Interviewer: The target is a thioredoxin domain-containing protein from Hippea, possibly just one domain of it: MKELDSKEEFESFIQNKKPSIVVFSTHDCATCKPVKDKIASRFKDIDAANIYLDDVRELAGELSIFNVPVVCIYLEGKELYRFIRVFSLDKIEEKINRIMEFI

The starting minibinder is: NNEAFAALYKDDVTLEELEEVAEELAEELRKAEVYIEMVELALLISEAAEKAEKLGKEEMLKKFEEMKEEISKKINN

Predicted complex (target, then binder):
């Protein structure tokens, strides 16, 4: 899974013309690694990346992300879905498939 | 507008709320011209169709499915 090291890398990554997944985490988040690993394993054909918000605190504020992990789906710079707390990989896949129906 | 669409994120959306959603979606469908906005609208229509199906409201489901086809053509045109 790609690691995004700056706000600029994040802003570039989400401009993709296909759906992209971003996992928002922090370095001290024990539950974030299993989420990253599950996303990477399930969505091998989707561009997916992680960003550590404790390295990019300005971005956490701009996105109103106060607790991690959070998983978002982006298309052409736009956040289309946000998943907080309990994650269903099936639900995330359902939303990606729904986007793919229209593009 | 945004207030009407909030109903789509509830577990127990009512028929009355879905009817309001349908009216707002129809208006937004007529106005939609920007690609990413059309994609967002398509996703809202799909969510509304799912809610109508869960309520067993066949007539309303058909309406949302027709809207879904219409927006899909706009996106791919």

Where do they meet?

Designer: The binder's third helix lies across a hydrophobic patch formed by target Leu75, Leu80, Tyr81, Ile99, Phe102 and Ile103, edged by charged residues such as Lys78, Lys95 and Arg98. Its fourth helix also reaches Phe102. All structures and binding outcomes here are computed, with no experiment behind them.

Interviewer: Is the first step, Leu25Val+Ile36Met+Met67Phe in the binder, an improvement or a regression?

Designer: A large predicted regression, with no reliable pose. Only Ile36 touched the target, at Leu75 and Lys78. The other substitutions might disturb the binder's own packing.

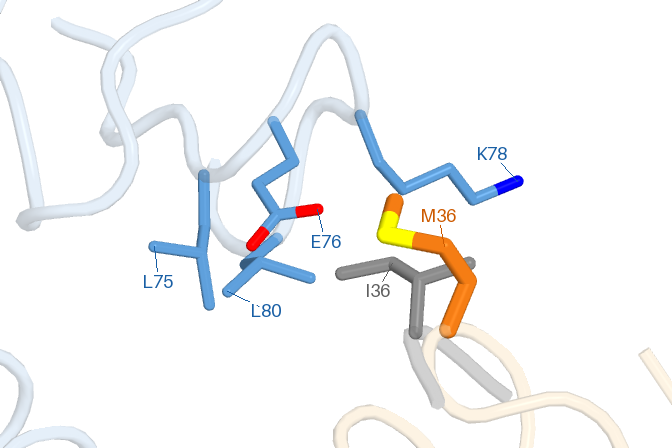
Ile36Met overlaid on the earlier pose near target Leu75 and Lys78, with the old side chain gray, the new orange and target residues blue. Dashes in these pictures mark polar contacts in a single prediction; the text goes by what most predictions agree on, which may be fewer bonds.

Interviewer: Does Tyr9Glu+Ile36Met+Val39Ile improve the fit?

Designer: Yes, predicted binding improves, and this becomes the working design. Flexible Met36 keeps target Leu75 and Lys78 and adds Glu76. The larger Ile39 keeps Leu75 and trades Ile103 for Phe102, while position 9 stays off the interface. The credit can't be divided, but Met36 is evidently tolerable.

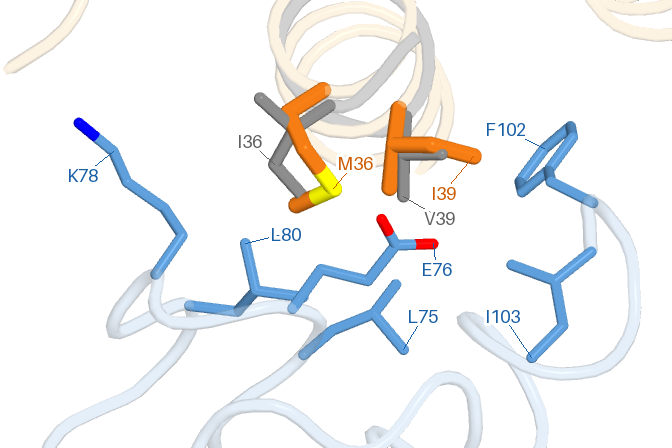
Ile36Met and Val39Ile with target Leu75, Glu76, Lys78 and Phe102.

Interviewer: Rate Ala42Ile+Leu43Gln+Glu47Gly: helps, hurts or neutral?

Designer: It hurts badly in the prediction, leaving no credible pose. Leu43 sat against target Leu80, Tyr81, Arg98, Ile99 and Phe102, a greasy setting for polar glutamine. Glycine also removes Glu47's salt bridge to target Lys95.

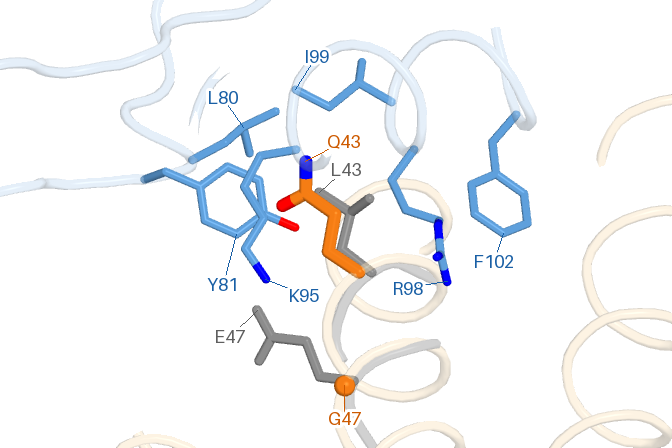
Leu43Gln and Glu47Gly overlaid on the earlier pose, with target Leu80, Lys95 and Phe102.

Interviewer: True or false: Ile39Pro+Leu43Met+Ile75Asn costs binding.

Designer: True, predicted binding collapses, with no settled pose. Proline probably disrupts the main binding helix, and asparagine replaces a hydrophobic partner of target Phe102. In that company, Met43 is hard to judge.

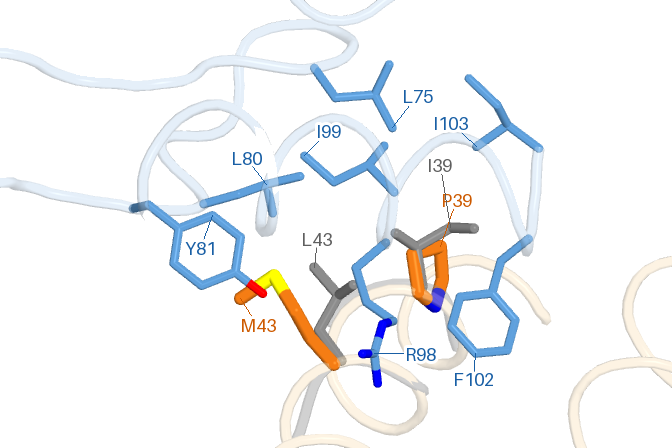
Leu43Met and Ile39Pro overlaid on the earlier pose, with target Leu75, Leu80 and Phe102.

Interviewer: Is Tyr35Asn+Glu40Gln+Glu47Gln a gain or a setback?

Designer: A major predicted setback, without a dependable pose. The amides can't form the salt bridges Glu40 made with target Lys78 and Glu47 with Lys95, and the ring resting on target Glu76 is gone.

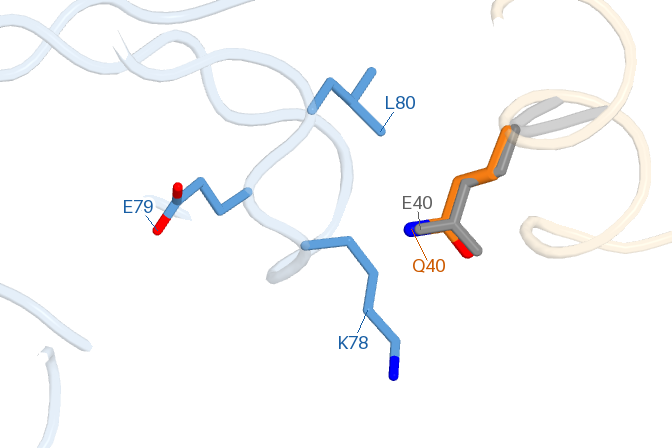
Glu40Gln with target Lys78, Glu79 and Leu80.

Interviewer: Does Ala32Val+Glu40Arg+Asn76His make the surfaces more complementary?

Designer: Yes, modelled binding improves, making this the working design. Arg40 gives up the bridge to target Lys78, but hydrogen-bonds to Glu79's backbone and lies against Leu80. His76 hydrogen-bonds to the backbone of target Phe102, which Asn76 only grazed. Binder Lys68 gains a salt bridge to Glu101, while loop residue Val32 makes no lasting contact. The backbone bonds plausibly help, though neither is tested alone.

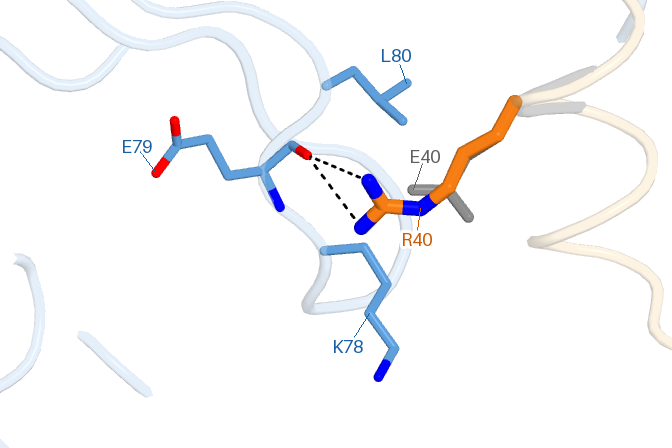
Glu40Arg with target Lys78, Glu79 and Leu80.

Interviewer: How would you rate Tyr35Thr+Leu43Glu+His76Phe?

Designer: Very harmful in the model, which finds no convincing pose. Glu43 would put a charge into the hydrophobic patch, Phe76 lacks histidine's hydrogen-bond donor, and Thr35 offers target Glu76 less surface.

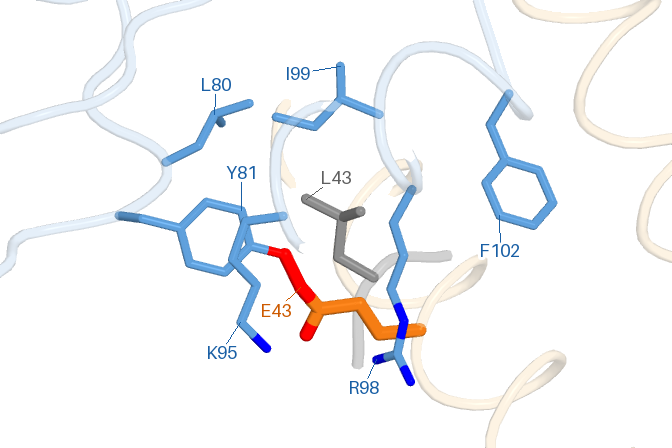
Leu43Glu with target Leu80, Tyr81, Ile99 and Phe102.

Interviewer: True or false: Ile39Arg+Leu43Val+Glu47Asp weakens binding.

Designer: True, sharply, and the predicted pose is uncertain. Arginine brings charge where Ile39 met target Leu75 and Phe102. Valine and aspartate keep their predecessors' chemistry but may be too short for the patch and Lys95, respectively.

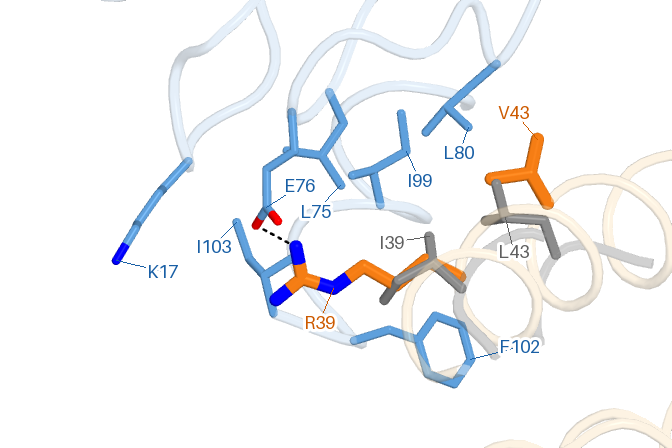
Leu43Val and Ile39Arg with target Leu75, Leu80 and Phe102.

Interviewer: Improvement or regression for Tyr35Trp+Ala42Gly+Glu50His?

Designer: A predicted regression. Trp35 adds target Ile103 to its Glu76 contact, and His50 removes a negative charge near Glu94. But Gly42 scarcely reaches Phe102, and binder Met36 loses Glu76, Ile39 loses Leu75, and Lys68 loses Glu101. Those losses seem to outweigh the gains.

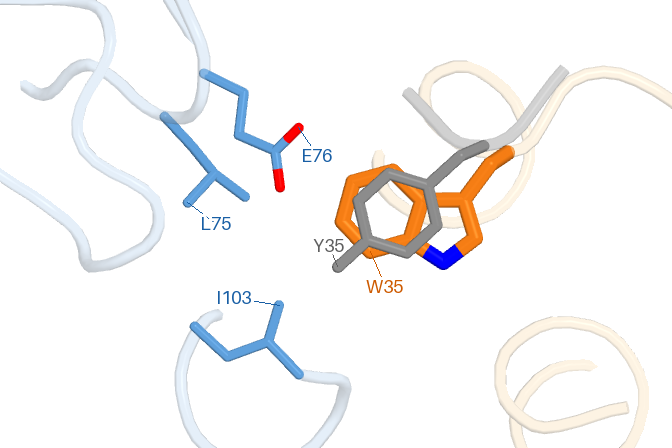
Tyr35Trp with target Leu75, Glu76 and Ile103.

Interviewer: Does Lys68Leu+Ile75Ala+His76Phe improve the interface?

Designer: No, predicted binding is far worse. Leu68 still touches target Phe102 but cannot pair with Glu101, Ala75 loses contact, and Phe76 forfeits the backbone bond. Binder Ser46 gains a hydrogen bond to Arg98 and contact with Phe102, but Tyr35 and Ile39 leave target Glu76 and Leu75, respectively.

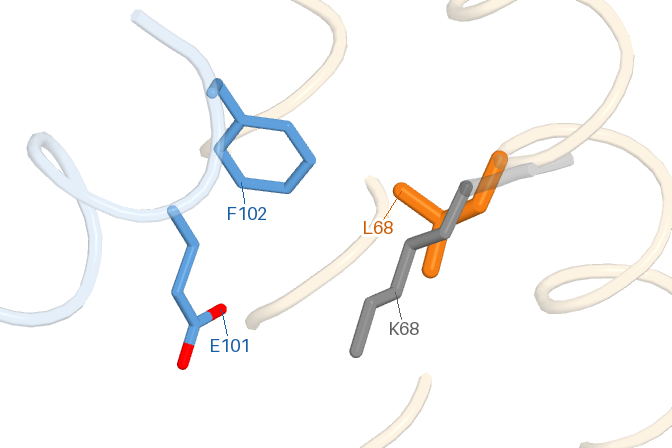
Lys68Leu with target Glu101 and Phe102.

Interviewer: Does Tyr35Glu+Met36Ile+Glu50Asn help, hurt or do nothing?

Designer: It hurts predicted binding greatly. Positions 35 and 36 both lose target Glu76, Glu35 perhaps through repulsion. Asn50 only brushes Arg98. Binder Ile39 gains Ile103, but Lys68's bridge and His76's hydrogen bond disappear.

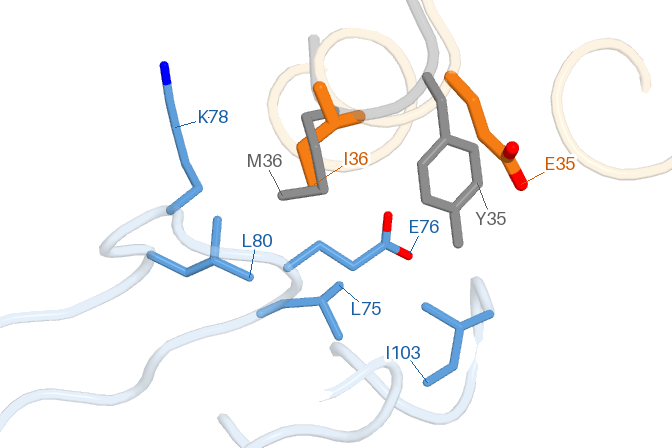
Met36Ile and Tyr35Glu with target Leu75, Glu76 and Lys78.

Interviewer: True or false: Ile39Asn+Glu47Lys+Glu50Ile gives up some binding.

Designer: True, a great deal in the prediction, and no clear pose emerges. Asn39 is polar beside target Leu75 and Phe102, and Lys47 would face Lys95 with a like charge. Removing Glu50's charge near target Glu94 doesn't compensate.

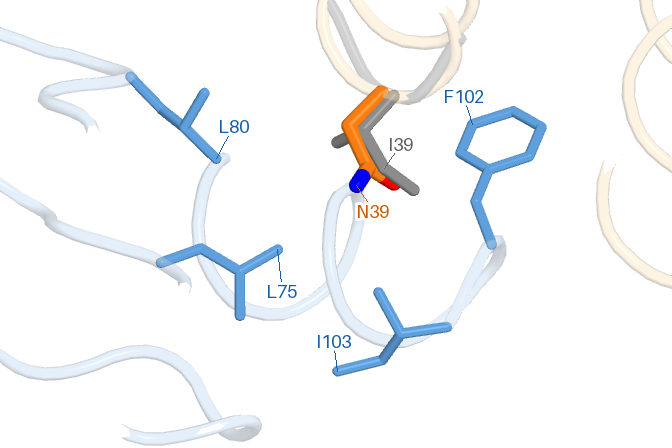
Ile39Asn overlaid on the earlier pose, with target Leu75 and Phe102.

Interviewer: Is Ala42Asn+Leu43Val+Glu47Ala better or worse than the working design?

Designer: Far worse as modelled, with no trustworthy pose. It puts an amide against target Phe102, shortens the central leucine and deletes the Lys95 bridge. Any of these could contribute.

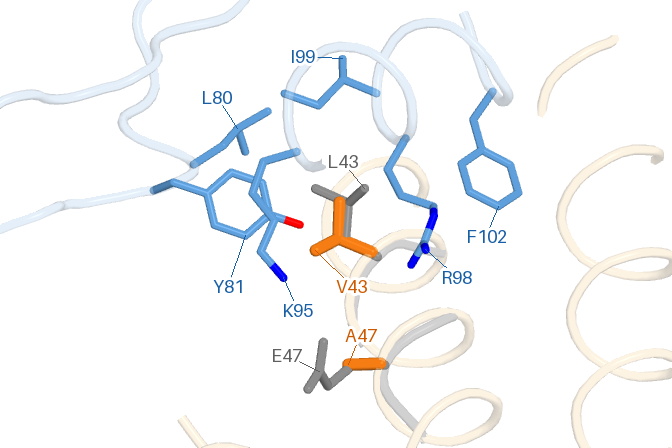
Leu43Val and Glu47Ala overlaid on the earlier pose, with target Leu80, Lys95 and Ile99.

Interviewer: Does Leu43Gly+Ser46Ala+Ile71Asn tighten the fit?

Designer: No, predicted binding falls steeply and the pose is unresolved. Glycine would leave the patch unfilled and may loosen the helix. Ser46, beside target Arg98, loses its hydroxyl, and position 71, just within reach of Phe102, turns polar.

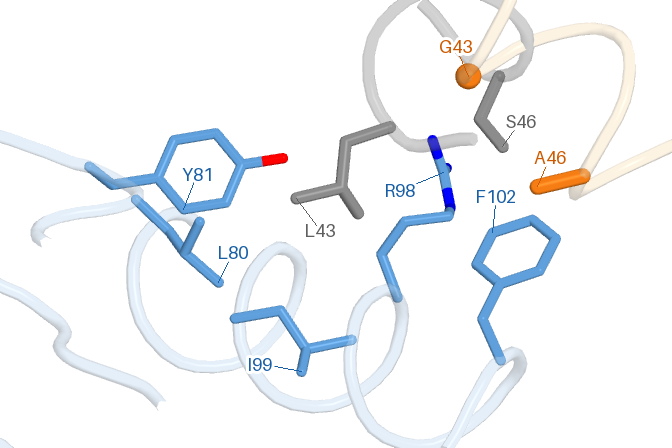
Leu43Gly and Ser46Ala overlaid on the earlier pose, with target Leu80, Arg98 and Phe102.

Interviewer: What's your rating for Ile39Val+Ala42Tyr+Glu47Asp?

Designer: Strongly harmful, with no firm pose predicted. The starting design docked with Val39, so suspicion falls more on tyrosine replacing a small residue against target Phe102, or aspartate falling short of Lys95.

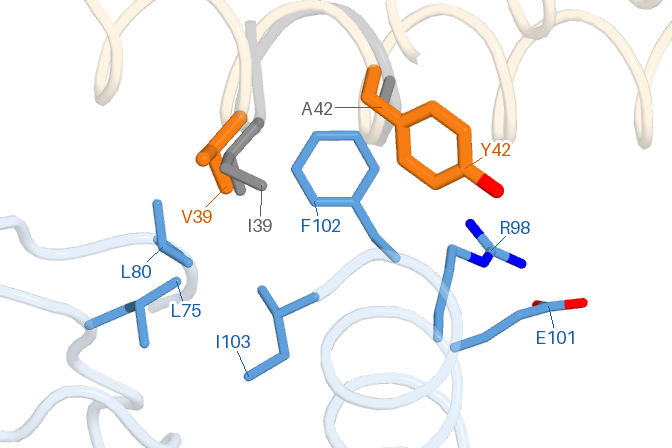
Ile39Val and Ala42Tyr with target Leu75, Glu101 and Phe102.

Interviewer: True or false: Ala42Phe+Ile71Leu+Ile75Thr costs binding.

Designer: True, the predicted loss is large. Yet Phe42 touches target Glu101 and Phe102, and binder Leu71, Thr75 and Met38 all meet Phe102, although Tyr35 loses target Glu76. The contacts don't readily explain the drop.

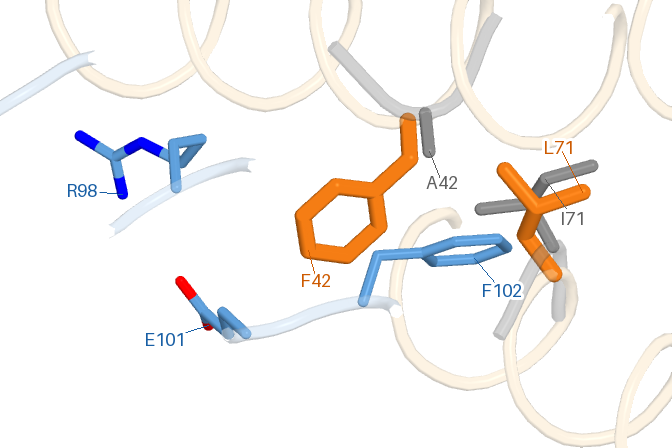
Ala42Phe and Ile71Leu with target Arg98, Glu101 and Phe102.

Interviewer: Is Glu33Pro+Ile39Val+Arg40Met an improvement or a regression?

Designer: A large predicted regression. Val39 touches target Ile103 instead of Leu75 and Phe102. Met40 keeps Leu80, but its side chain cannot donate a hydrogen bond to Glu79's backbone. Pro33 makes no steady contact, though it could reshape its loop.

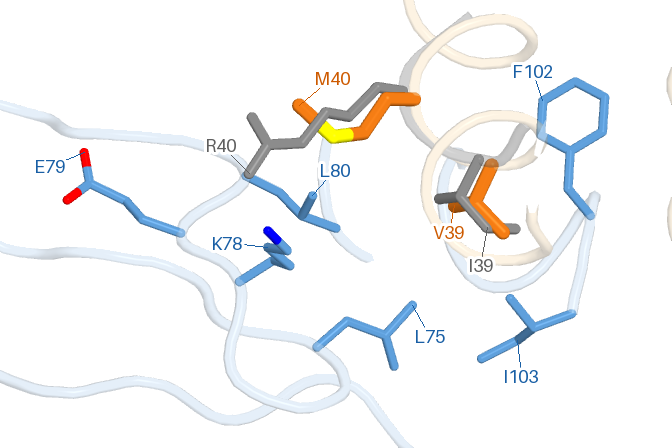
Ile39Val and Arg40Met with target Leu75, Glu79, Leu80 and Ile103.

Interviewer: Which design comes out best overall?

Designer: The one carrying Tyr9Glu+Ile36Met+Val39Ile and Ala32Val+Glu40Arg+Asn76His. It has a confidently modelled interface and is predicted to bind far better than the start: NNEAFAALEKDDVTLEELEEVAEELAEELRKVEVYMEMIRLALLISEAAEKAEKLGKEEMLKKFEEMKEEISKKIHN

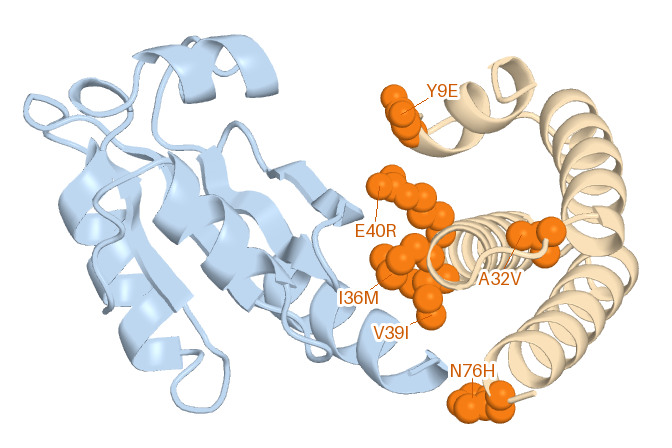
The final complex, target pale blue and binder pale orange, with side chains that differ from the start as orange spheres.

Interviewer: What does this target want from a binder?

Designer: The predictions favor a hydrophobic center on the third helix: Leu43 in the main patch, Ile39 between target Leu75 and Phe102, and small Ala42 against Phe102. Tyr35 and Met36 cover the edge at target Glu76, and binder Ile75 adds hydrophobic contact with Phe102.

Around that center, they favor long side chains with polar partners: binder Glu47 for target Lys95, Lys68 for Glu101, and Arg40 for Glu79's backbone, plus His76 as a donor to Phe102's backbone.

They disfavor polar or charged residues at 39 and 43, proline or glycine in that helix, and trimming the fourth helix's contacts. Every variant replacing Leu43 or Glu47 loses a reliable pose, though always alongside other substitutions, so these preferences are inferred from combinations.